Interviewer: How does a small protein grip a surface where greasy side chains lie among acidic ones, covering the former without stranding a charge away from water? That is the problem at this site on a copper(I)-binding protein from Cognatishimia.

The target sequence is: MRLASLIALTAFLMAPPAFAEDDDHVAKIGEVRLLHGWARAPEEGSNSVQVFFEIEHNGATPATLVSVESEISQSANVMAASTKAGGTAVDLGAFPLTPGEDFDLGPETVFIRLNGVSAHLHEGDEIEVTVLIEPFGEVDLHVEILDHDANNHAHAGHNH

The starting design, a 79-residue minibinder, is: QFFYPDPEDFNPSDYDAEPGQANAEDYEVDGVEYRAFYMVDRDGNVAYMVFRLDEDIADYSPAAQSWYKFFQAALRQQQ

A model of the two together, with the target as the first chain:
Amino acid sequence: MRLASLIALTAFLMAPPAFAEDDDHVAKIGEVRLLHGWARAPEEGSNSVQVFFEIEHNGATPATLVSVESEISQSANVMAASTKAGGTAVDLGAFPLTPGEDFDLGPETVFIRLNGVSAHLHEGDEIEVTVLIEPFGEVDLHVEILDHDANNHAHAGHNH
Amino acid sequence: QFFYPDPEDFNPSDYDAEPGQANAEDYEVDGVEYRAFYMVDRDGNVAYMVFRLDEDIADYSPAAQSWYKFFQAALRQQQ
Repeated sequence: MRLASLIALTAFLMAPPAFAEDDDHVAKIGEVRLLHGWARAPEEGSNSVQVFFEIEHNGATPATLVSVESEISQSANVMAASTKAGGTAVDLGAFPLTPGEDFDLGPETVFIRLNGVSAHLHEGDEIEVTVLIEPFGEVDLHVEILDHDANNHAHAGHNH
Repeated sequence: QFFYPDPEDFNPSDYDAEPGQANAEDYEVDGVEYRAFYMVDRDGNVAYMVFRLDEDIADYSPAAQSWYKFFQAALRQQQ
């Protein structure tokens, strides 16, 4: 006669303290601010994502956007958009951030291309990218996924 | 490659640059002065934009104005 031992596994789940992220829409590193991160959802059959954000440099120190990384992608590039229908975007490598100058990434200027994206992304999802800005360091930016043909950070709920 | 006014005499294939390096070339066609800004990637692709020096930059598209500011800033940083 075997006694069925009911092992009540009492897991002491020590939840880590909740962190308040009251500025996750604005990323700051050194003298640079990154704002309003958004991305186009990939088209059917694509694993490439275009990411955009606003850059404000309010300091005096010359800076450079050197790289962007994401846990959901294999690689990323800083791309110059083509203004010609059917034209090919060009990999800029690095992007200078002049003191006192602002620059907005967009479909017709500069964008981040995330390559080999492993996640299924839909409008309304959020992702995180890590942006390296020399000489200041790395900063994480939250990015809202919009429709694949979006042109700006107009939030979902508007038919355009 | 991307394009903004495409002057007949600019040939970007003759230039060598590191990725992320901004370049400028001033030239003249039929008495009209132009400035071409360009960057070259390692595969030989060229991103370039051409502006007429007798035109007000404020009359260009917003994207062209953003690119103008970008190249001006990049060139200053490289000095």

Designer: The binder meets it mainly with a helix and two strands. All the structures and outcomes here are computed, not measured: each change in binding comes from how a model rates the variant's predicted interface. Every variant is built on, and compared with, the best design so far, called the reference.

Interviewer: Take N45D/A73R. The binder's Asn45, on a strand, grazes target Val90, and its helical Ala73 rests on target Thr98.

Designer: Predicted affinity falls, and the model finds no reliable placement for the binder. Both mutations introduce charge, but neither can be blamed alone.

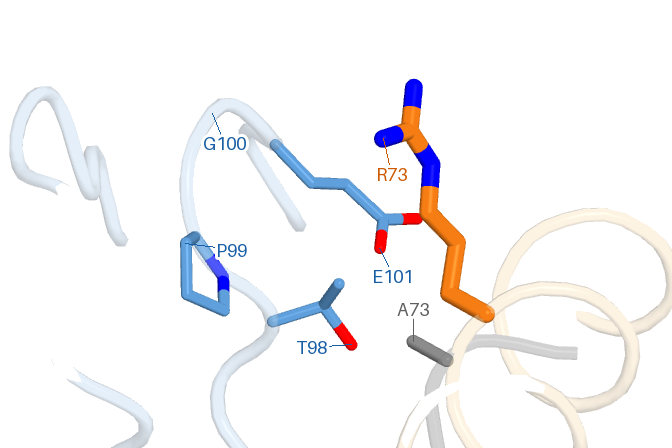
A73R near target Thr98 and Glu101, with the old side chain gray, the new one orange and target residues blue. The close-ups each come from a single predicted structure, whose polar contacts are dashed; the text counts only contacts that most of the models share.

Interviewer: What about F70W/A73L? Ala73 changes again, and Phe70, also on the helix, lies against target Phe95, Pro96 and Phe103.

Designer: The score is about level. The binder shifts, with Trp70 keeping those partners and hydrogen-bonding to the Pro96 backbone, while Leu73 stays on Thr98. The extra bulk seems to be accommodated without profit.

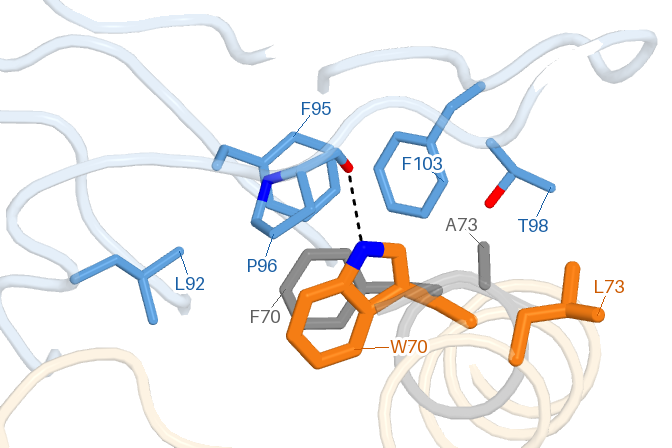
F70W/A73L with target Phe95, Pro96, Thr98 and Phe103.

Interviewer: And A73F/A74I? Beside Ala73, the binder's Ala74 only brushes target Pro96 and Thr98.

Designer: That variant is inferior by the score. Phe73 spreads along the target loop from Pro96 to Pro99, Ile74 meets Pro96, and binder Asn45 reaches target Thr88. However, Phe70 leaves target Phe103, so the added bulk may lever the helix off a useful contact.

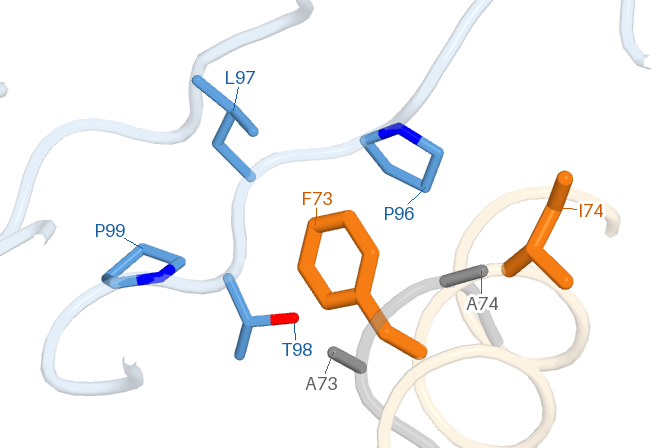
A73F/A74I beside target Pro96 through Pro99.

Interviewer: S66T/A73S puts a hydroxyl at 73 and alters helical Ser66, which touches target Phe103.

Designer: It is computed to be unfavorable. Ser73 hydrogen-bonds to Thr98 and Thr66 adds target Thr109, but binder Ala63 loses target Glu108. The new bond may simply replace one with water.

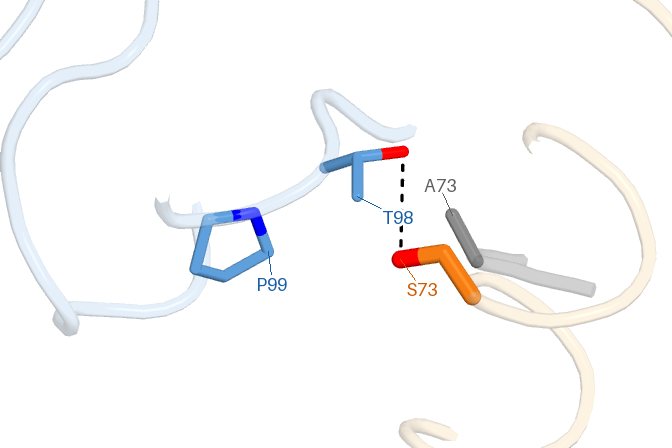
A73S beside target Thr98 and Pro99.

Interviewer: How does R42S/A73D fare? The binder's Arg42 is in a loop with no lasting target contact, and Ala73 is still on Thr98.

Designer: Predicted affinity is far lower, with no dependable bound arrangement. Asp73 might be repelled by target Glu101, though losing Arg42 could also matter.

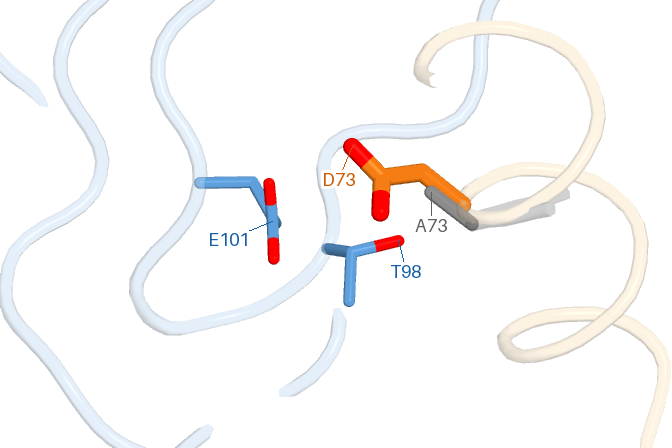
A73D, overlaid on the earlier design's pose, near target Thr98 and Glu101.

Interviewer: What does F70V do alone, shrinking the residue that covers target Phe95, Pro96 and Phe103?

Designer: It is predicted to weaken binding greatly, and the model cannot settle on a pose. In this design, the ring probably supplies much of the hydrophobic anchoring.

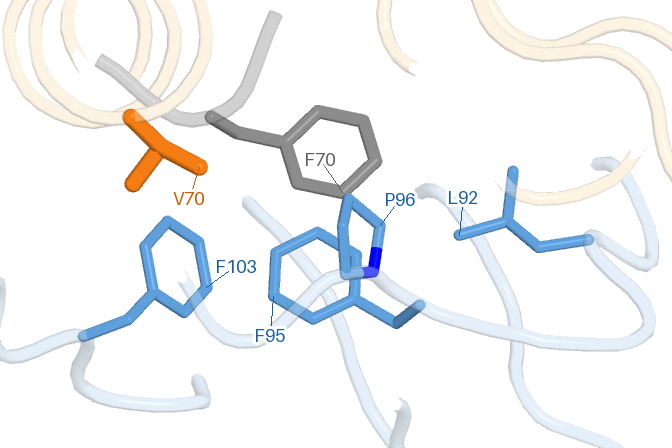
F70V with target Leu92, Phe95, Pro96 and Phe103.

Interviewer: Consider M39Y/A63L. The binder's Met39, on a strand, touches target Leu92, and its helical Ala63 touches target Glu108.

Designer: Predicted affinity rises, and this becomes the reference. Tyr39 covers target Val90 and Leu92 and hydrogen-bonds to the Leu92 backbone, while Leu63 adds Thr109. Binder Asp41 and Lys69 gain bonds to the backbone of target Asp91 and Asp102, respectively, and Asn45 reaches Thr88. Binder Trp67 and Ala73 let go of Val110 and Thr98. Tyrosine plausibly suits a loop offering both greasy side chains and free backbone, but the two mutations share the credit.

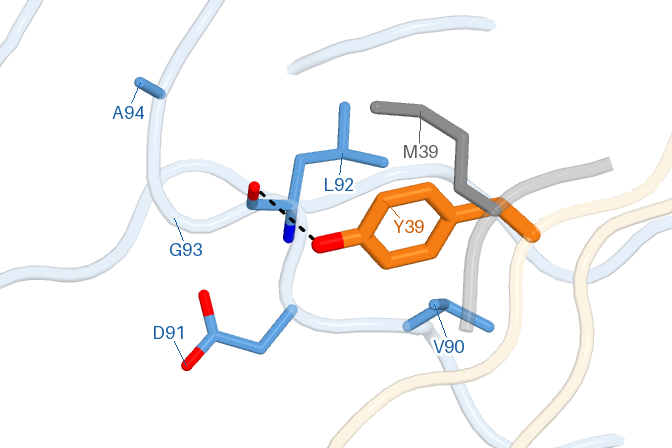
M39Y along the target loop from Val90 to Ala94.

Interviewer: What happens with A74L, where the helical alanine now just grazes target Pro96?

Designer: It is superior by the score and is carried forward. Leu74 sits properly against Pro96, and covering that nonpolar ring is the likely benefit. The binder's Gln1, Lys69 and Phe70 gain target Thr83, Glu101 and Val110, respectively, while its Leu63, Ser66 and Phe70 ease off Thr109, Phe103 and Pro96.

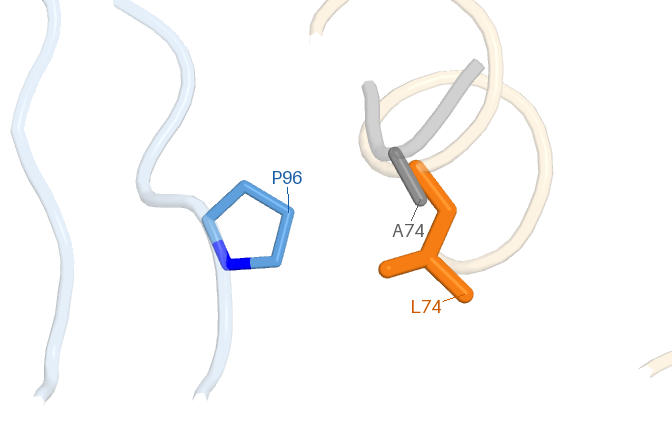
A74L next to target Pro96.

Interviewer: Then N45D/L63R. The binder's Asn45 now lies on target Thr88, and its Leu63 on target Glu108.

Designer: Predicted affinity drops sharply, even though Arg63 forms a salt bridge with Glu108 and Asp45 stays on Thr88. Binder Ser66 regains Phe103 and Gln1 loses Thr83. The contacts hardly explain so large a fall, but stripping water from two new charges may be costly.

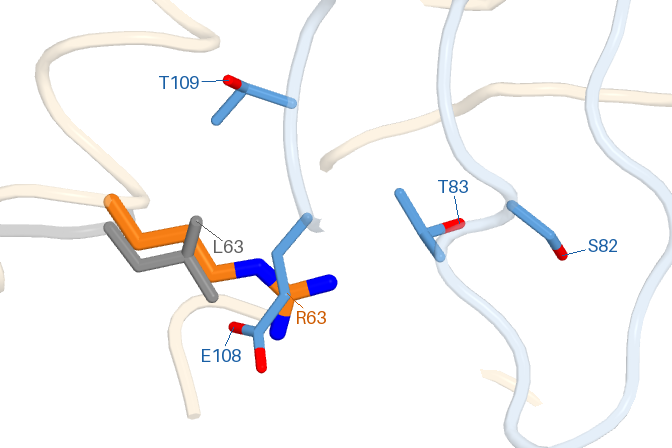
L63R near target Glu108 and Thr109.

Interviewer: K69E reverses a charge on the helix. Lys69 lies along target Glu101 and Phe103 and bonds to the Asp102 backbone.

Designer: The reversal is predicted to weaken binding. Glu69 loses those contacts and sits close to Glu101, so repulsion between like charges is a reasonable explanation.

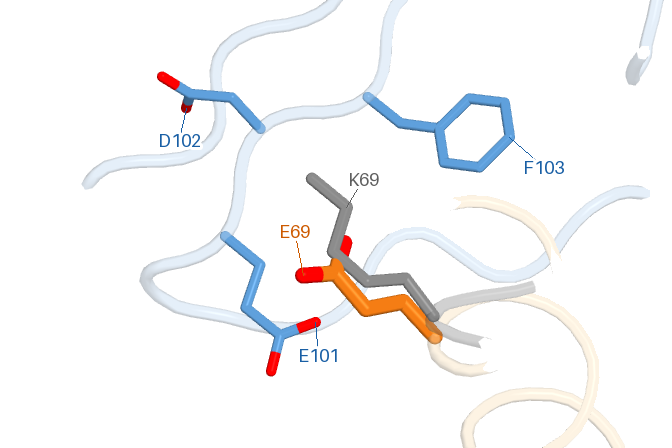
K69E facing target Glu101, Asp102 and Phe103.

Interviewer: And S66D/R76K? On the helix, Ser66 skims target Phe103 and Thr109, and Arg76 hydrogen-bonds to target Thr98.

Designer: Predicted affinity is essentially unchanged. Asp66 remains marginal, Lys76 finds no regular partner, and binder Gln1 and Lys69 slip off Thr83 and Glu101. The arginine's bond appears dispensable.

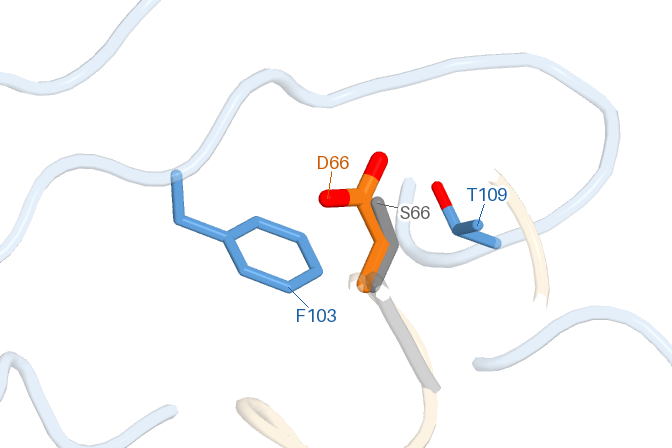
S66D near target Phe103 and Thr109.

Interviewer: F3Y/K69M changes the binder's Phe3, a loop residue on target Thr83, and removes the charge of Lys69 beside target Glu101 to Phe103.

Designer: It is computed to be strongly unfavorable. Met69 scarcely reaches that acidic stretch, and Tyr3 and Gln1 leave Thr83, although binder Met49 moves onto it and Ser66 meets Phe103. The result fits a need for lysine at 69, but the mutation at 3 may contribute.

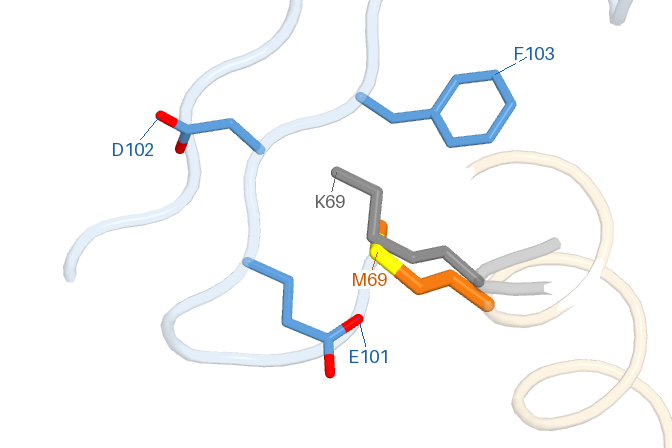
K69M beside target Glu101, Asp102 and Phe103.

Interviewer: What of F3L/D41Y? Phe3 is on Thr83 as before, and the binder's strand residue Asp41 touches target Val90 and Asp91, bonding to the latter's backbone.

Designer: This is far inferior by the score. Tyr41 reaches target Ala80 through Ser82, keeps Val90 and bonds to the Ala81 backbone, but the binder shifts. Tyr39 loses its bond to Leu92, Asn45 leaves Thr88, and Leu3 and Gln1 leave Thr83. The large ring may displace the strands, though its effect cannot be separated from that of F3L.

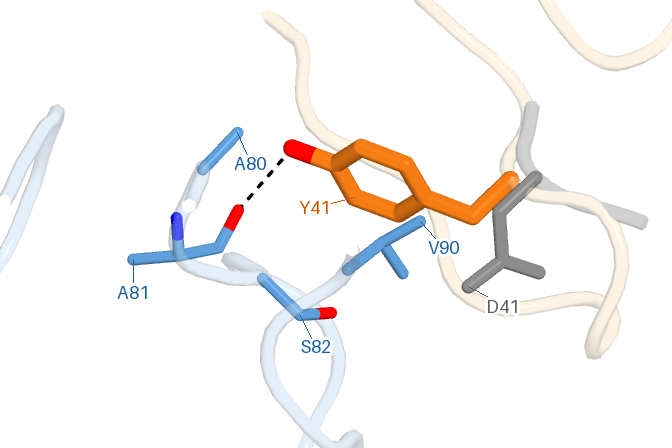
D41Y with target Ala80, Ala81, Ser82 and Val90, the old binder overlaid on the new pose.

Interviewer: Next is F70V/Q77A. The binder's Phe70 now touches target Leu92, Phe95, Phe103 and Val110. Further along the helix, Gln77 touches target Pro96 and hydrogen-bonds to target Thr64.

Designer: The pair is predicted to strengthen binding and becomes the reference. Val70 keeps Phe95, Phe103 and Val110, and Ala77 keeps Pro96, while binder Lys69 loses its bond to Asp102. F70V was very damaging in the starting design, so context matters. Perhaps Tyr39 and Leu74 now provide enough anchoring for smaller side chains to seat the helix comfortably, or perhaps Q77A carries the gain.

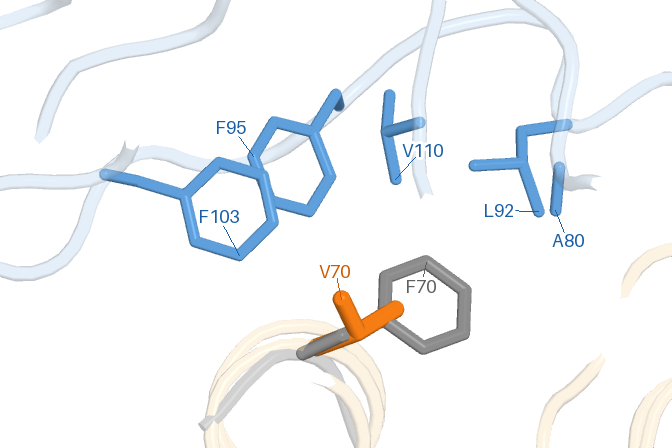
F70V among target Leu92, Phe95, Phe103 and Val110.

Interviewer: How about P5S/V32I? Neither the binder's loop Pro5 nor its strand Val32 keeps contact with the target.

Designer: The score barely moves. Both replacements also stay clear of the target, which probably explains it.

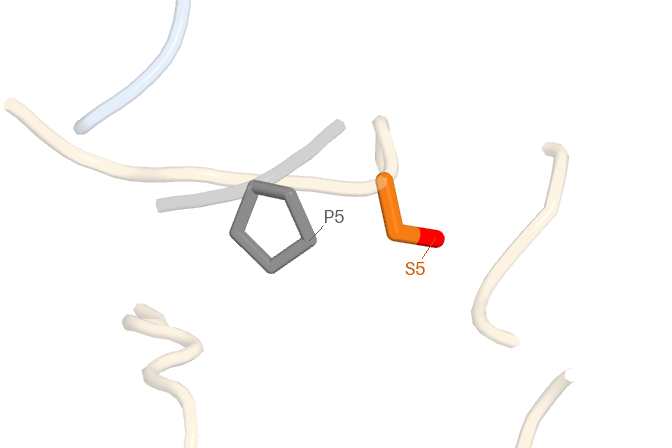
P5S, with the old binder overlaid on the new pose and no target residue close enough to draw.

Interviewer: F2K/S66T alters the binder's Phe2, a loop residue on target Thr83, and Ser66, which skims target Phe103 and Thr109.

Designer: Predicted affinity stays about the same. Lys2 leaves Thr83 and binder Met49 steps in. Thr66 presses on Phe103 and Thr109, while Lys69 withdraws from Glu101 and Phe103. These exchanges may cancel out.

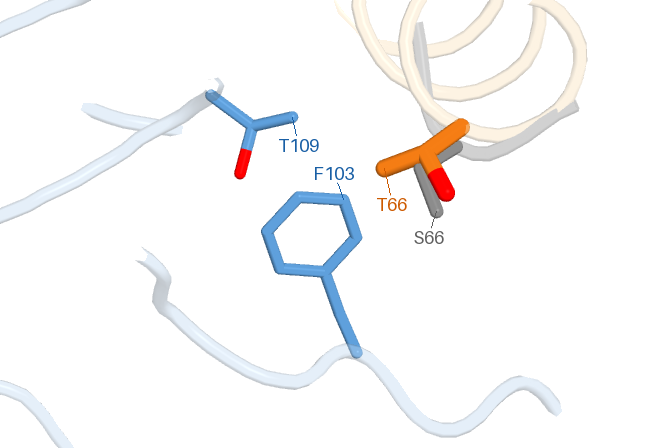
S66T beside target Phe103 and Thr109.

Interviewer: And Y48Q? This strand tyrosine touches target Lys84 and has a backbone hydrogen bond with target Thr83.

Designer: It is computed to be roughly neutral. Gln48 loses Lys84 but keeps the backbone bond, suggesting that the ring adds little.

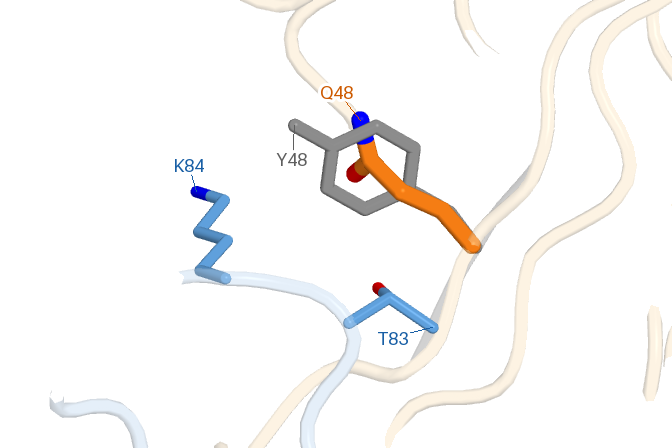
Y48Q near target Thr83 and Lys84.

Interviewer: What does L74N do to the helical leucine on target Pro96?

Designer: Predicted affinity falls steeply. Asn74 still touches Pro96 and is similar in size, so chemistry is the likely cause. An amide gives up water there and gets no hydrogen bond from the proline ring, and asparagine also suits a helix less well.

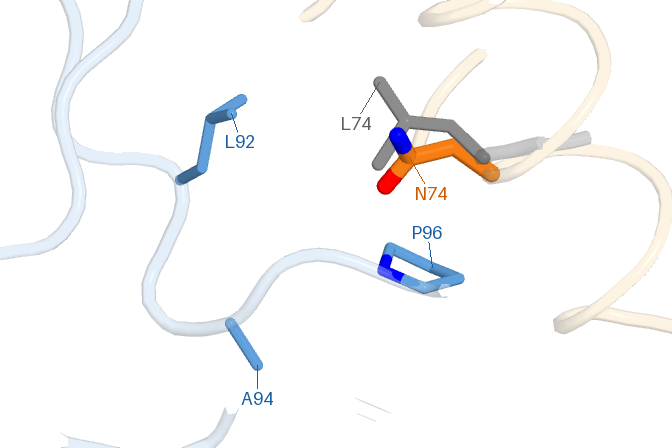
L74N near target Leu92, Ala94 and Pro96.

Interviewer: Consider D6F/N11D, at two binder loop positions without stable target contacts.

Designer: There is no appreciable change by the score. Neither Phe6 nor Asp11 engages the target, so the interface seems indifferent to them.

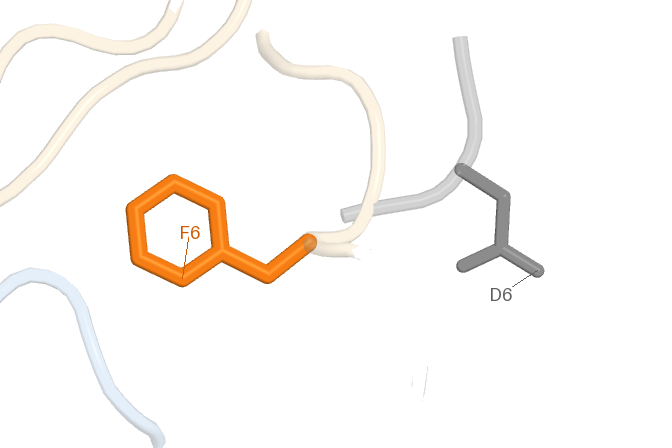
D6F, with the old binder overlaid on the new pose and no target residue near enough to draw.

Interviewer: Which design comes out best overall?

Designer: The one carrying M39Y/A63L/F70V/A74L/Q77A. Its predicted affinity is far higher than that of the start, and the model is confident in its interface.

Its sequence is: QFFYPDPEDFNPSDYDAEPGQANAEDYEVDGVEYRAFYYVDRDGNVAYMVFRLDEDIADYSPLAQSWYKVFQALLRAQQ

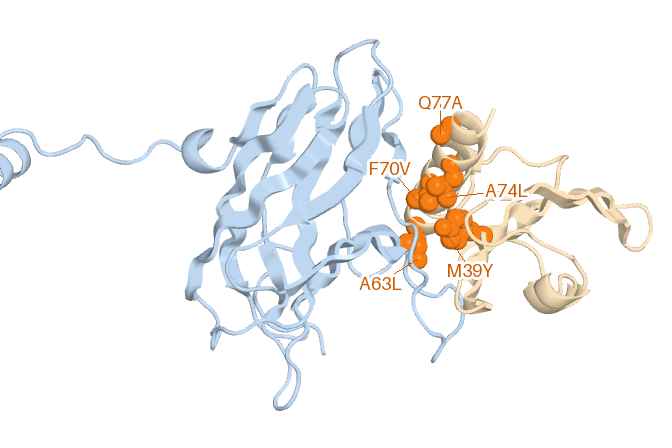
The final complex, with the target pale blue, the binder pale orange and side chains that differ from the start as orange spheres.

Interviewer: So what does this target want from a binder?

Designer: The predictions favor nonpolar helix residues over its hydrophobic patch. Leucine at binder position 74, on target Pro96, has the clearest support, and alanines at 73 and 77 flank it. Position 70 wants a hydrophobic group against target Phe95, Phe103 and Val110, with valine working only alongside the other mutations. Binder Trp67, never varied, covers target Ala80, Ala81, Thr83 and Thr109 and bonds to the Glu108 backbone, with Leu63 nearby.

On the strands, the favored arrangement has binder Tyr39 and Asp41 lying on the target's Val90 to Leu92 loop and bonding to its backbone, with Asn45 on Thr88. Lysine is preferred at 69, facing target Glu101.

The predictions argue against an acid at 69, a polar amide at 74, and shrinking 70 without support elsewhere. From paired mutations, they also caution against charge at 45, 63 or 73, a large ring at 41 or 73, and replacing Phe3. An added salt bridge or hydrogen bond does not by itself raise predicted affinity, particularly when existing contacts are lost to make room.